# Fitting a nanobody to a bacterial toxin

A tryptophan, the bulkiest of the amino acids, sits on a helix of a toxin from Verrucomicrobiales. Around it lies our target site, which takes in leucines, a row of polar and acidic residues on another helix, and a short strand near the N-terminus.

The target sequence: MTFRLSHAALEDLQSIDDYTVQTWDAEQADRYLAMIWATFERIAKHPTRWRIRADLHQDCRICFSGRHAILYRLQDGAIEIARVLHDAMDFPVHASDLFQGHE

The starting nanobody: QVQLVETGGGLVQAGGSLRLSCAASGRPLSDFSIAWFRQAPGTEREFVALILLYEPTFYADSVKGRFVISRDNDKNMAYLQMNSLKSEDTAIYYCGAVDSDGGLDVSKRGGADYWGQGTQVTVSS

Residues are numbered sequentially along each chain, without an antibody numbering scheme. Every structure here is computed, so read each effect on binding as a prediction rather than a measurement.

At the start, the nanobody's F47, L50, F58 and V106 gather around the target's W37. Its CDR2 loop lies against the target helix bearing Q14 and D17, while CDR3 forms backbone hydrogen bonds with the strand at F3 and L5. Each mutant is made from the incumbent, the best design so far, and compared with it.

## 1. Position 99

The first mutation is D to G at position 99, in CDR3, where the aspartate has no steady contact with the target. All told, the glycine variant is predicted to bind about as before. G99 gains a backbone hydrogen bond to the target's H7, perhaps offset by a more flexible loop. The starting design remains the incumbent.

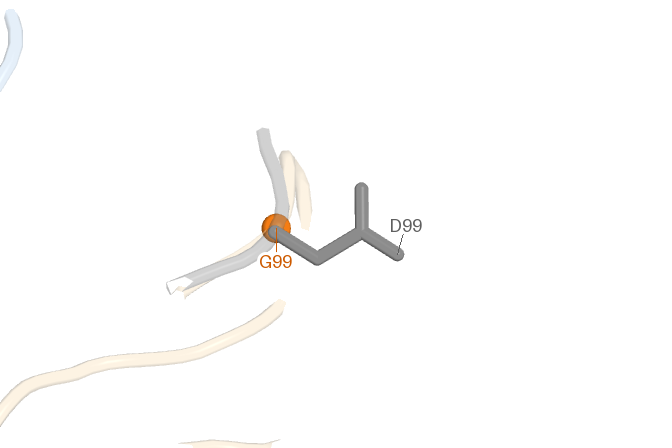
D to G at position 99, with the old residue gray and the new one orange; target residues, blue in these close-ups, are too distant to appear here. Each close-up shows one of several predicted models, with close polar atoms joined by dashes; the text follows the consensus of the predictions, so the two can differ.

## 2. Positions 54, 58 and 103

This mutant combines Y to F at position 54, F to E at position 58 and G to T at position 103. In CDR2, Y54 rests on the target's Q14, and F58 on its L33 and W37. In CDR3, G103 grazes the target's L5, S6, H7 and L10.

The combination is likely a major setback and is dropped. No reliable bound arrangement emerges. A charge against hydrophobic residues, or crowding at position 103, could be responsible, but the effects cannot be separated.

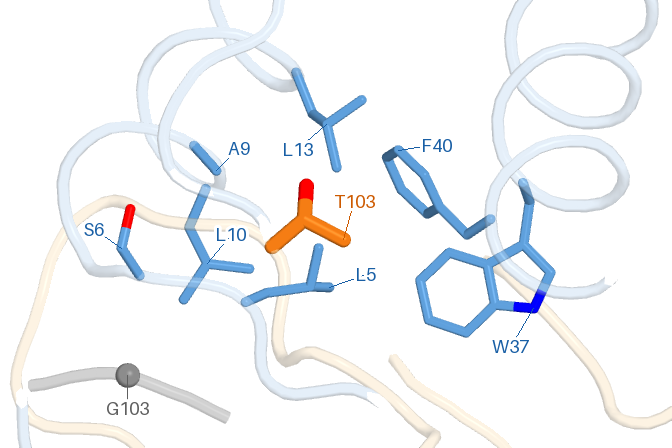
G to T at position 103, overlaid on the incumbent's pose near target residues including L5, L10 and W37.

## 3. Position 104

Next is L to R at position 104, a CDR3 residue whose backbone pairs with that of the target's L5. With arginine, predicted binding weakens sharply, so leucine stays. The mutant cannot be placed on the target with confidence. Its charged side chain probably suits the neighborhood of the target's L5 and L10 poorly.

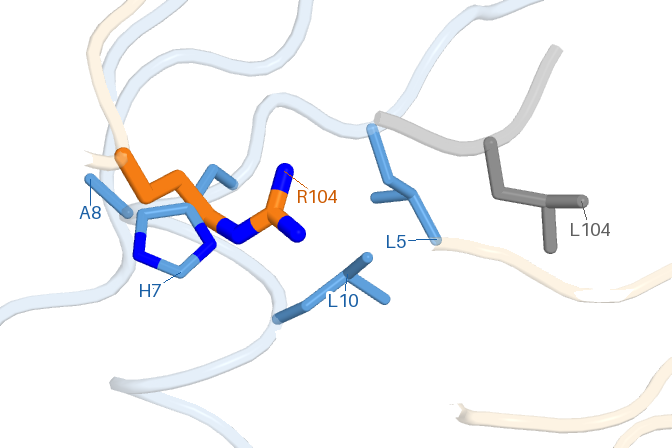
L to R at position 104, overlaid on the incumbent's pose beside the target's L5, H7, A8 and L10.

## 4. Position 99

D to E at position 99 lengthens a side chain that has no regular partner on the target. All told, the glutamate variant binds much the same in the model and is not kept. E99 finds no partner either. Elsewhere, the nanobody's F58 picks up the target's L13 while P56 lets go of the target's L33, possibly an even trade.

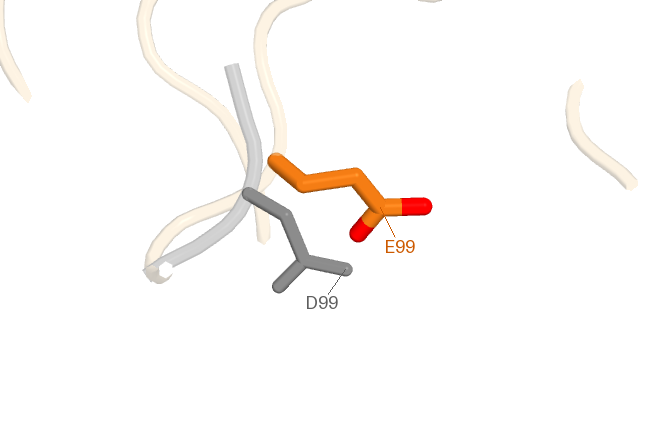
D to E at position 99, with no target residue near enough to draw.

## 5. Position 54

Y to K at position 54 replaces the CDR2 ring that leans on the target's Q14. Lysine is likely an improvement, and this mutant becomes the incumbent.

K54 still lies against Q14, adds a backbone hydrogen bond to it, and forms a salt bridge with the target's D18. A long, positively charged side chain plausibly suits this acidic stretch of helix.

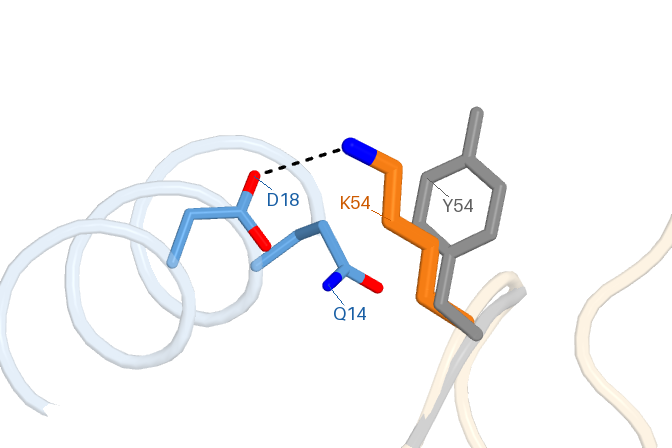
Y to K at position 54, with the target's Q14 and D18.

## 6. Positions 52, 58 and 105

Here the mutations are L to F at position 52, F to L at position 58 and D to G at position 105. In CDR2, L52 meets the target's L13 and Q14, and F58 its L13, L33 and W37. In CDR3, D105 lies against the target's R4.

With all three, modelled binding falls steeply, and the incumbent stands. No trustworthy pose is available to explain why, though moving bulk from position 58 to 52 may spoil the hydrophobic fit.

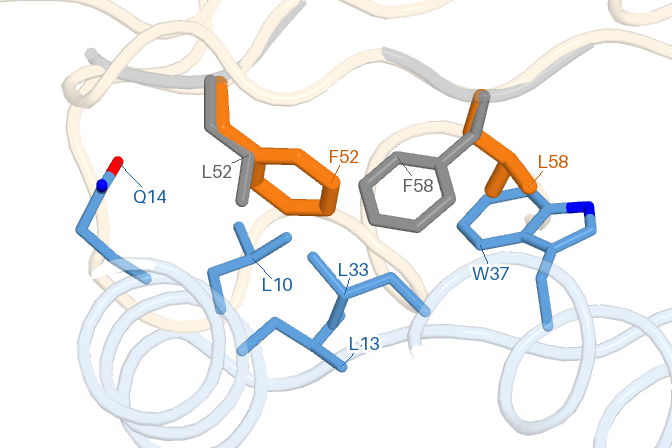
L to F at position 52 and F to L at position 58, overlaid on the incumbent's pose with the target's L10, L13, Q14, L33 and W37.

## 7. Position 33

S to H at position 33 enlarges a CDR1 residue that makes no consistent target contact. All told, the histidine variant is expected to bind about as well, and serine stays. H33 only brushes the target's L10 and Q14, apparently too lightly to matter.

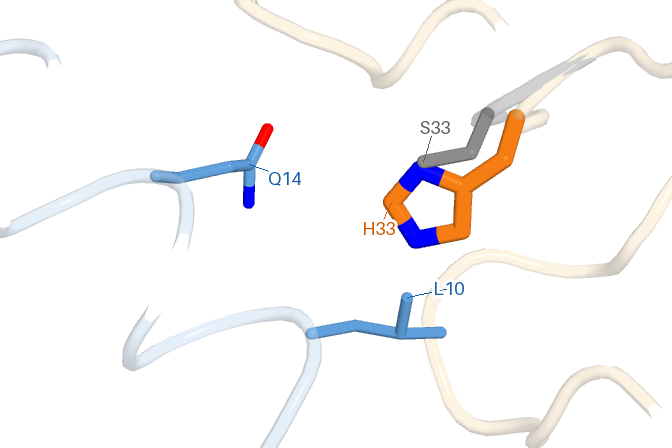
S to H at position 33, with the target's L10 and Q14.

## 8. Position 107

S to Q at position 107 changes the CDR3 residue resting on the target's T2. Glutamine is likely a setback and is discarded. Yet Q107 keeps that contact and adds a hydrogen bond to T2, so the contacts do not explain the loss.

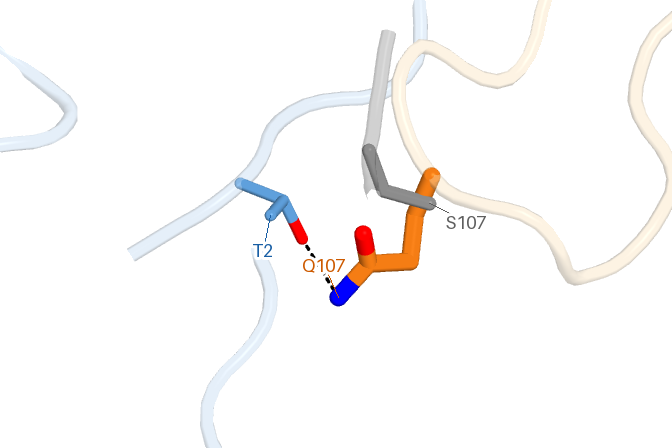
S to Q at position 107, with the target's T2.

## 9. Position 53

L to R at position 53 alters a CDR2 residue that, in this incumbent, only skims the target's Q14. With arginine, predicted binding holds steady, and the incumbent is unchanged. R53 forms a salt bridge with the target's E11, but such pairs may do little more than repay the cost of displacing water.

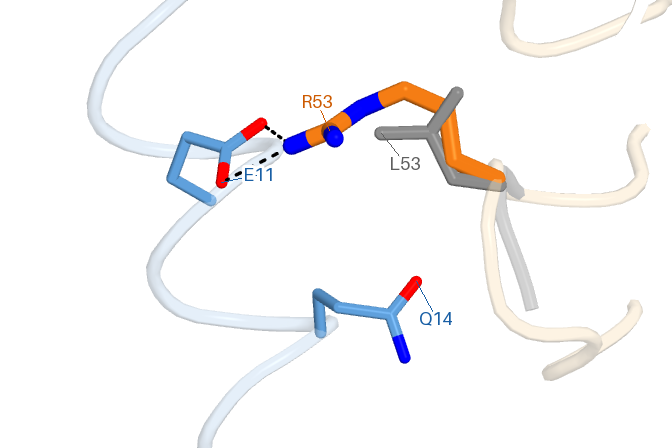
L to R at position 53, with the target's E11 and Q14.

## 10. Positions 28, 54 and 56

This mutant carries P to T at position 28, K to G at position 54 and P to V at position 56. P28, in CDR1, has no steady target contact. In CDR2, K54 engages the target's Q14 and D18, and P56 sits against its Q14 and D17.

The set is likely a step backward and is not adopted. G54 retains the backbone bond to Q14 but loses the packing and salt bridge, V56 touches only D17, and T28 stays uninvolved. Thinner contact with the helix is a reasonable explanation.

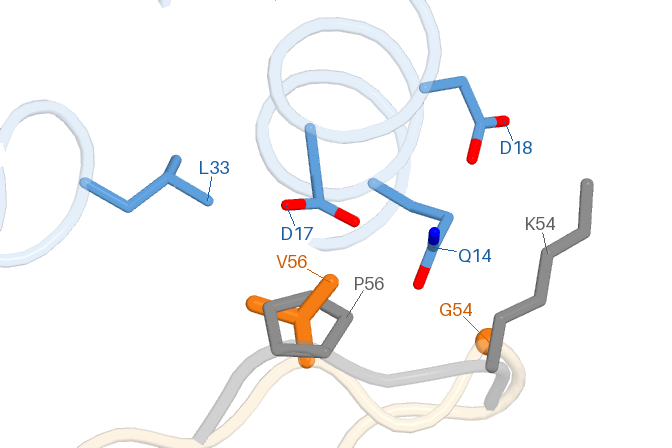
K to G at position 54 and P to V at position 56, with the target's Q14, D17, D18 and L33.

## 11. Position 106

V to P at position 106 replaces a CDR3 valine that pairs backbones with the target's F3 and nestles against both F3 and W37. With proline, computed binding weakens, so valine stays.

P106 touches the target's F3 and R4, but the backbone bond and W37 contact disappear, as does the hydrogen bond from the nanobody's K54 to the target's Q14. Proline has no amide hydrogen to donate, which probably undermines the strand pairing.

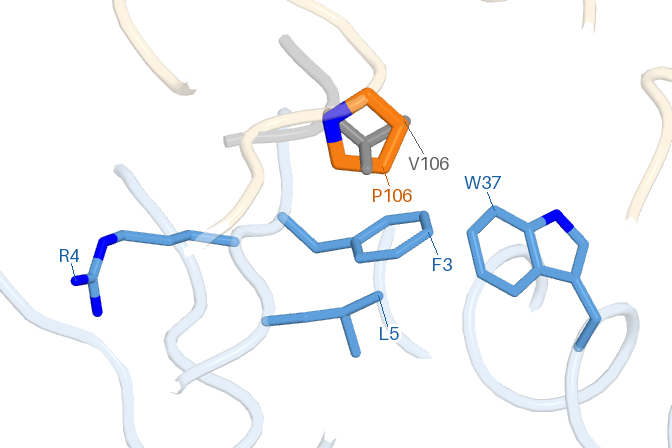
V to P at position 106, with the target's F3, R4, L5 and W37.

## 12. Positions 33, 55 and 101

S to H at position 33 returns, alongside E to S at position 55 and D to E at position 101. S33 has no steady partner, E55 in CDR2 sits near the target's similarly charged D17, and D101 in CDR3 grazes the target's H7.

All told, this variant is predicted to bind more strongly, and all three mutations enter the incumbent. S55 hydrogen-bonds to D17, while H33 and E101 just brush the target's L10 and H7, respectively. Relief of charge repulsion is a plausible reason, although no mutant tests position 55 alone.

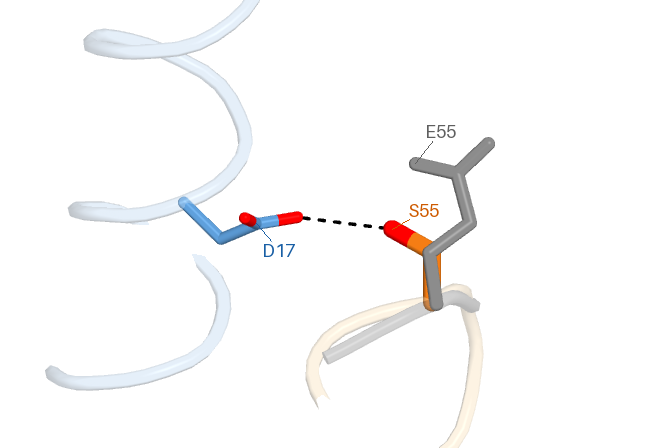
E to S at position 55, with the target's D17.

## 13. Positions 101, 104 and 105

CDR3 now receives E to D at position 101, L to G at position 104 and D to S at position 105. L104 pairs with the backbone of the target's L5. E101 lightly touches the target's H7, and D105 its F3 and R4.

The trio is likely a large setback and is dropped. The nanobody shifts, and although S105 settles against R4 and D101 still grazes H7, G104 loses the backbone bond. V106 and S107 also part from the target's F3 and T2. A flexible glycine may loosen the whole paired segment.

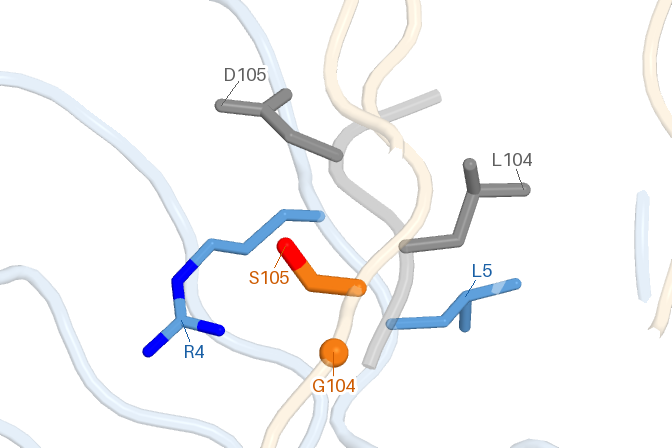
L to G at position 104 and D to S at position 105, with the incumbent overlaid on the mutant's pose near the target's R4 and L5.

## 14. Position 104

L to F at position 104 puts a ring on the residue that pairs with the target's L5. With phenylalanine, predicted binding improves greatly, making this the incumbent.

F104 preserves the backbone bond and presses against the target's L10. The nanobody's L52 also moves its contact from the target's L13 to L10, and L53 regains a backbone hydrogen bond to the target's Q14. The ring seems to fill the hydrophobic space between strand and helix more fully than leucine.

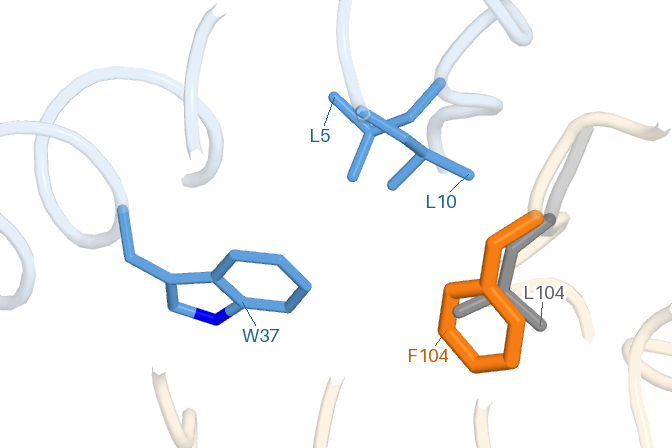
L to F at position 104, with the target's L5, L10 and W37.

## 15. Positions 58, 100 and 104

This mutant has F to L at position 58, S to G at position 100 and F to S at position 104. F58 covers the target's L13, L33 and W37, S100 in CDR3 has a backbone hydrogen bond to its H7, and F104 engages its L5 and L10.

All told, the variant is expected to bind far more weakly and is set aside. The pose moves, L58 misses L13, G100 loses the H7 bond, and S104 merely grazes H7. Contacts gained in CDR2 apparently cannot make up for these and other losses.

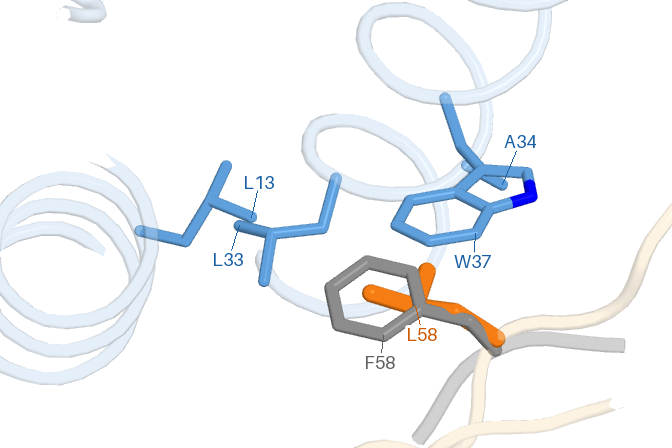
F to L at position 58, with the target's L13, L33, A34 and W37.

## 16. Positions 104, 105 and 107

The mutations are F to I at position 104, D to S at position 105 and S to D at position 107. F104 contacts the target's L5 and L10, D105 its R4, and S107 its T2.

Together they are likely a setback, and the incumbent stays. I104 keeps the backbone bond and lies against L5 and L10, D107 adds a hydrogen bond to T2, and S105 scarcely reaches R4. The cost could come from the missing ring, the lighter R4 contact or the replacement of S107.

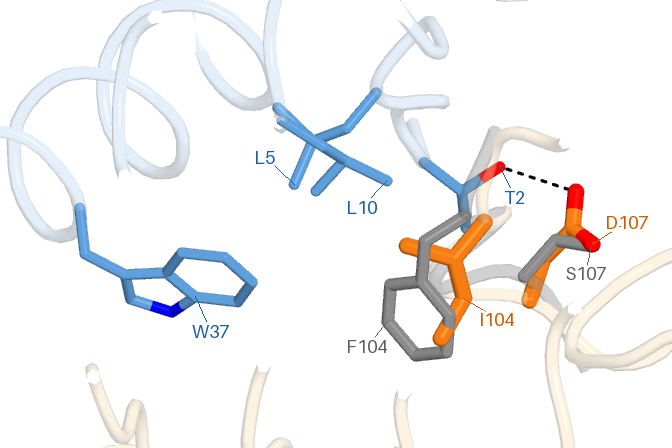
F to I at position 104 and S to D at position 107, with the target's T2, L5, L10 and W37.

## 17. Position 53

L to R at position 53 comes up again, now that L53 has a backbone hydrogen bond to the target's Q14. With arginine, modelled binding holds steady, and leucine is retained. R53 makes the same bond, suggesting that the side chain matters little here.

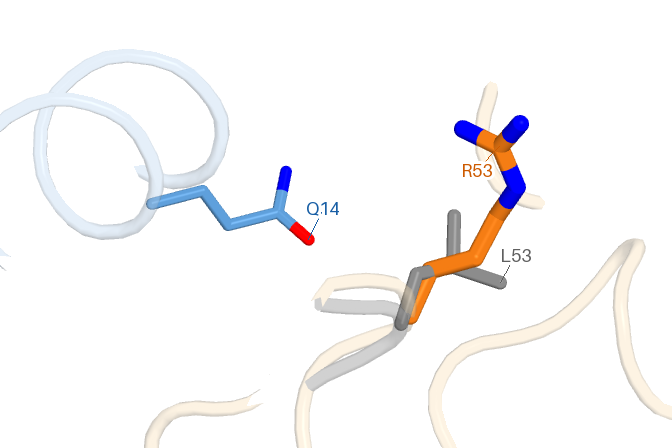
L to R at position 53, with the target's Q14.

## What this target wants

The best design is mutant 14, predicted to bind far better than the start and modelled with a confident interface. It carries S to H at position 33, Y to K at position 54, E to S at position 55, D to E at position 101 and L to F at position 104.

Its sequence: QVQLVETGGGLVQAGGSLRLSCAASGRPLSDFHIAWFRQAPGTEREFVALILLKSPTFYADSVKGRFVISRDNDKNMAYLQMNSLKSEDTAIYYCGAVDSEGGFDVSKRGGADYWGQGTQVTVSS

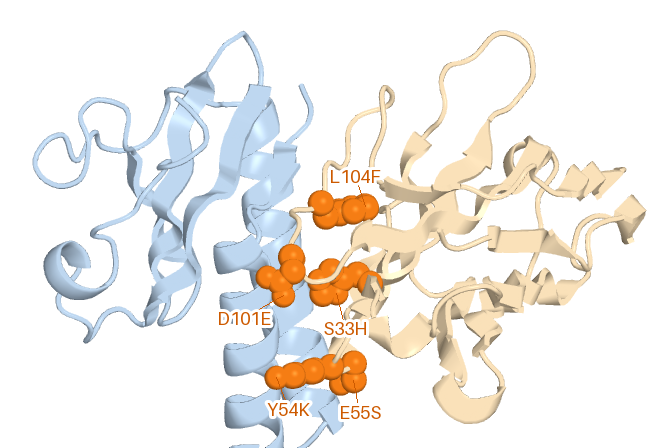
The final complex, with the target pale blue, the nanobody pale orange and the side chains that differ from the start as orange spheres.

The predictions favor hydrophobic cover for the target's W37, supplied by the nanobody's F47, L50, F58 and V106, and for its L10, supplied by L52 and F104. They also favor intact backbone pairing from positions 104 and 106 to the target's L5 and F3. The case for phenylalanine is clearest at 104. Every mutant lacking it at 58 fares much worse, but each carries other mutations too.

Along the target's Q14, D17 and D18, the predictions favor lysine at nanobody position 54, although its salt bridge is absent from the final model. More tentatively, they favor a small, neutral polar residue at 55 and proline at 56. Serine remains the preferred residue at 107.

The models argue against arginine at 104 and proline at 106, and probably against tiny residues at 104 or acids at 55 and 58. An extra hydrogen bond or salt bridge is no guarantee of better predicted binding, so preserve the hydrophobic fit and the strand pairing first.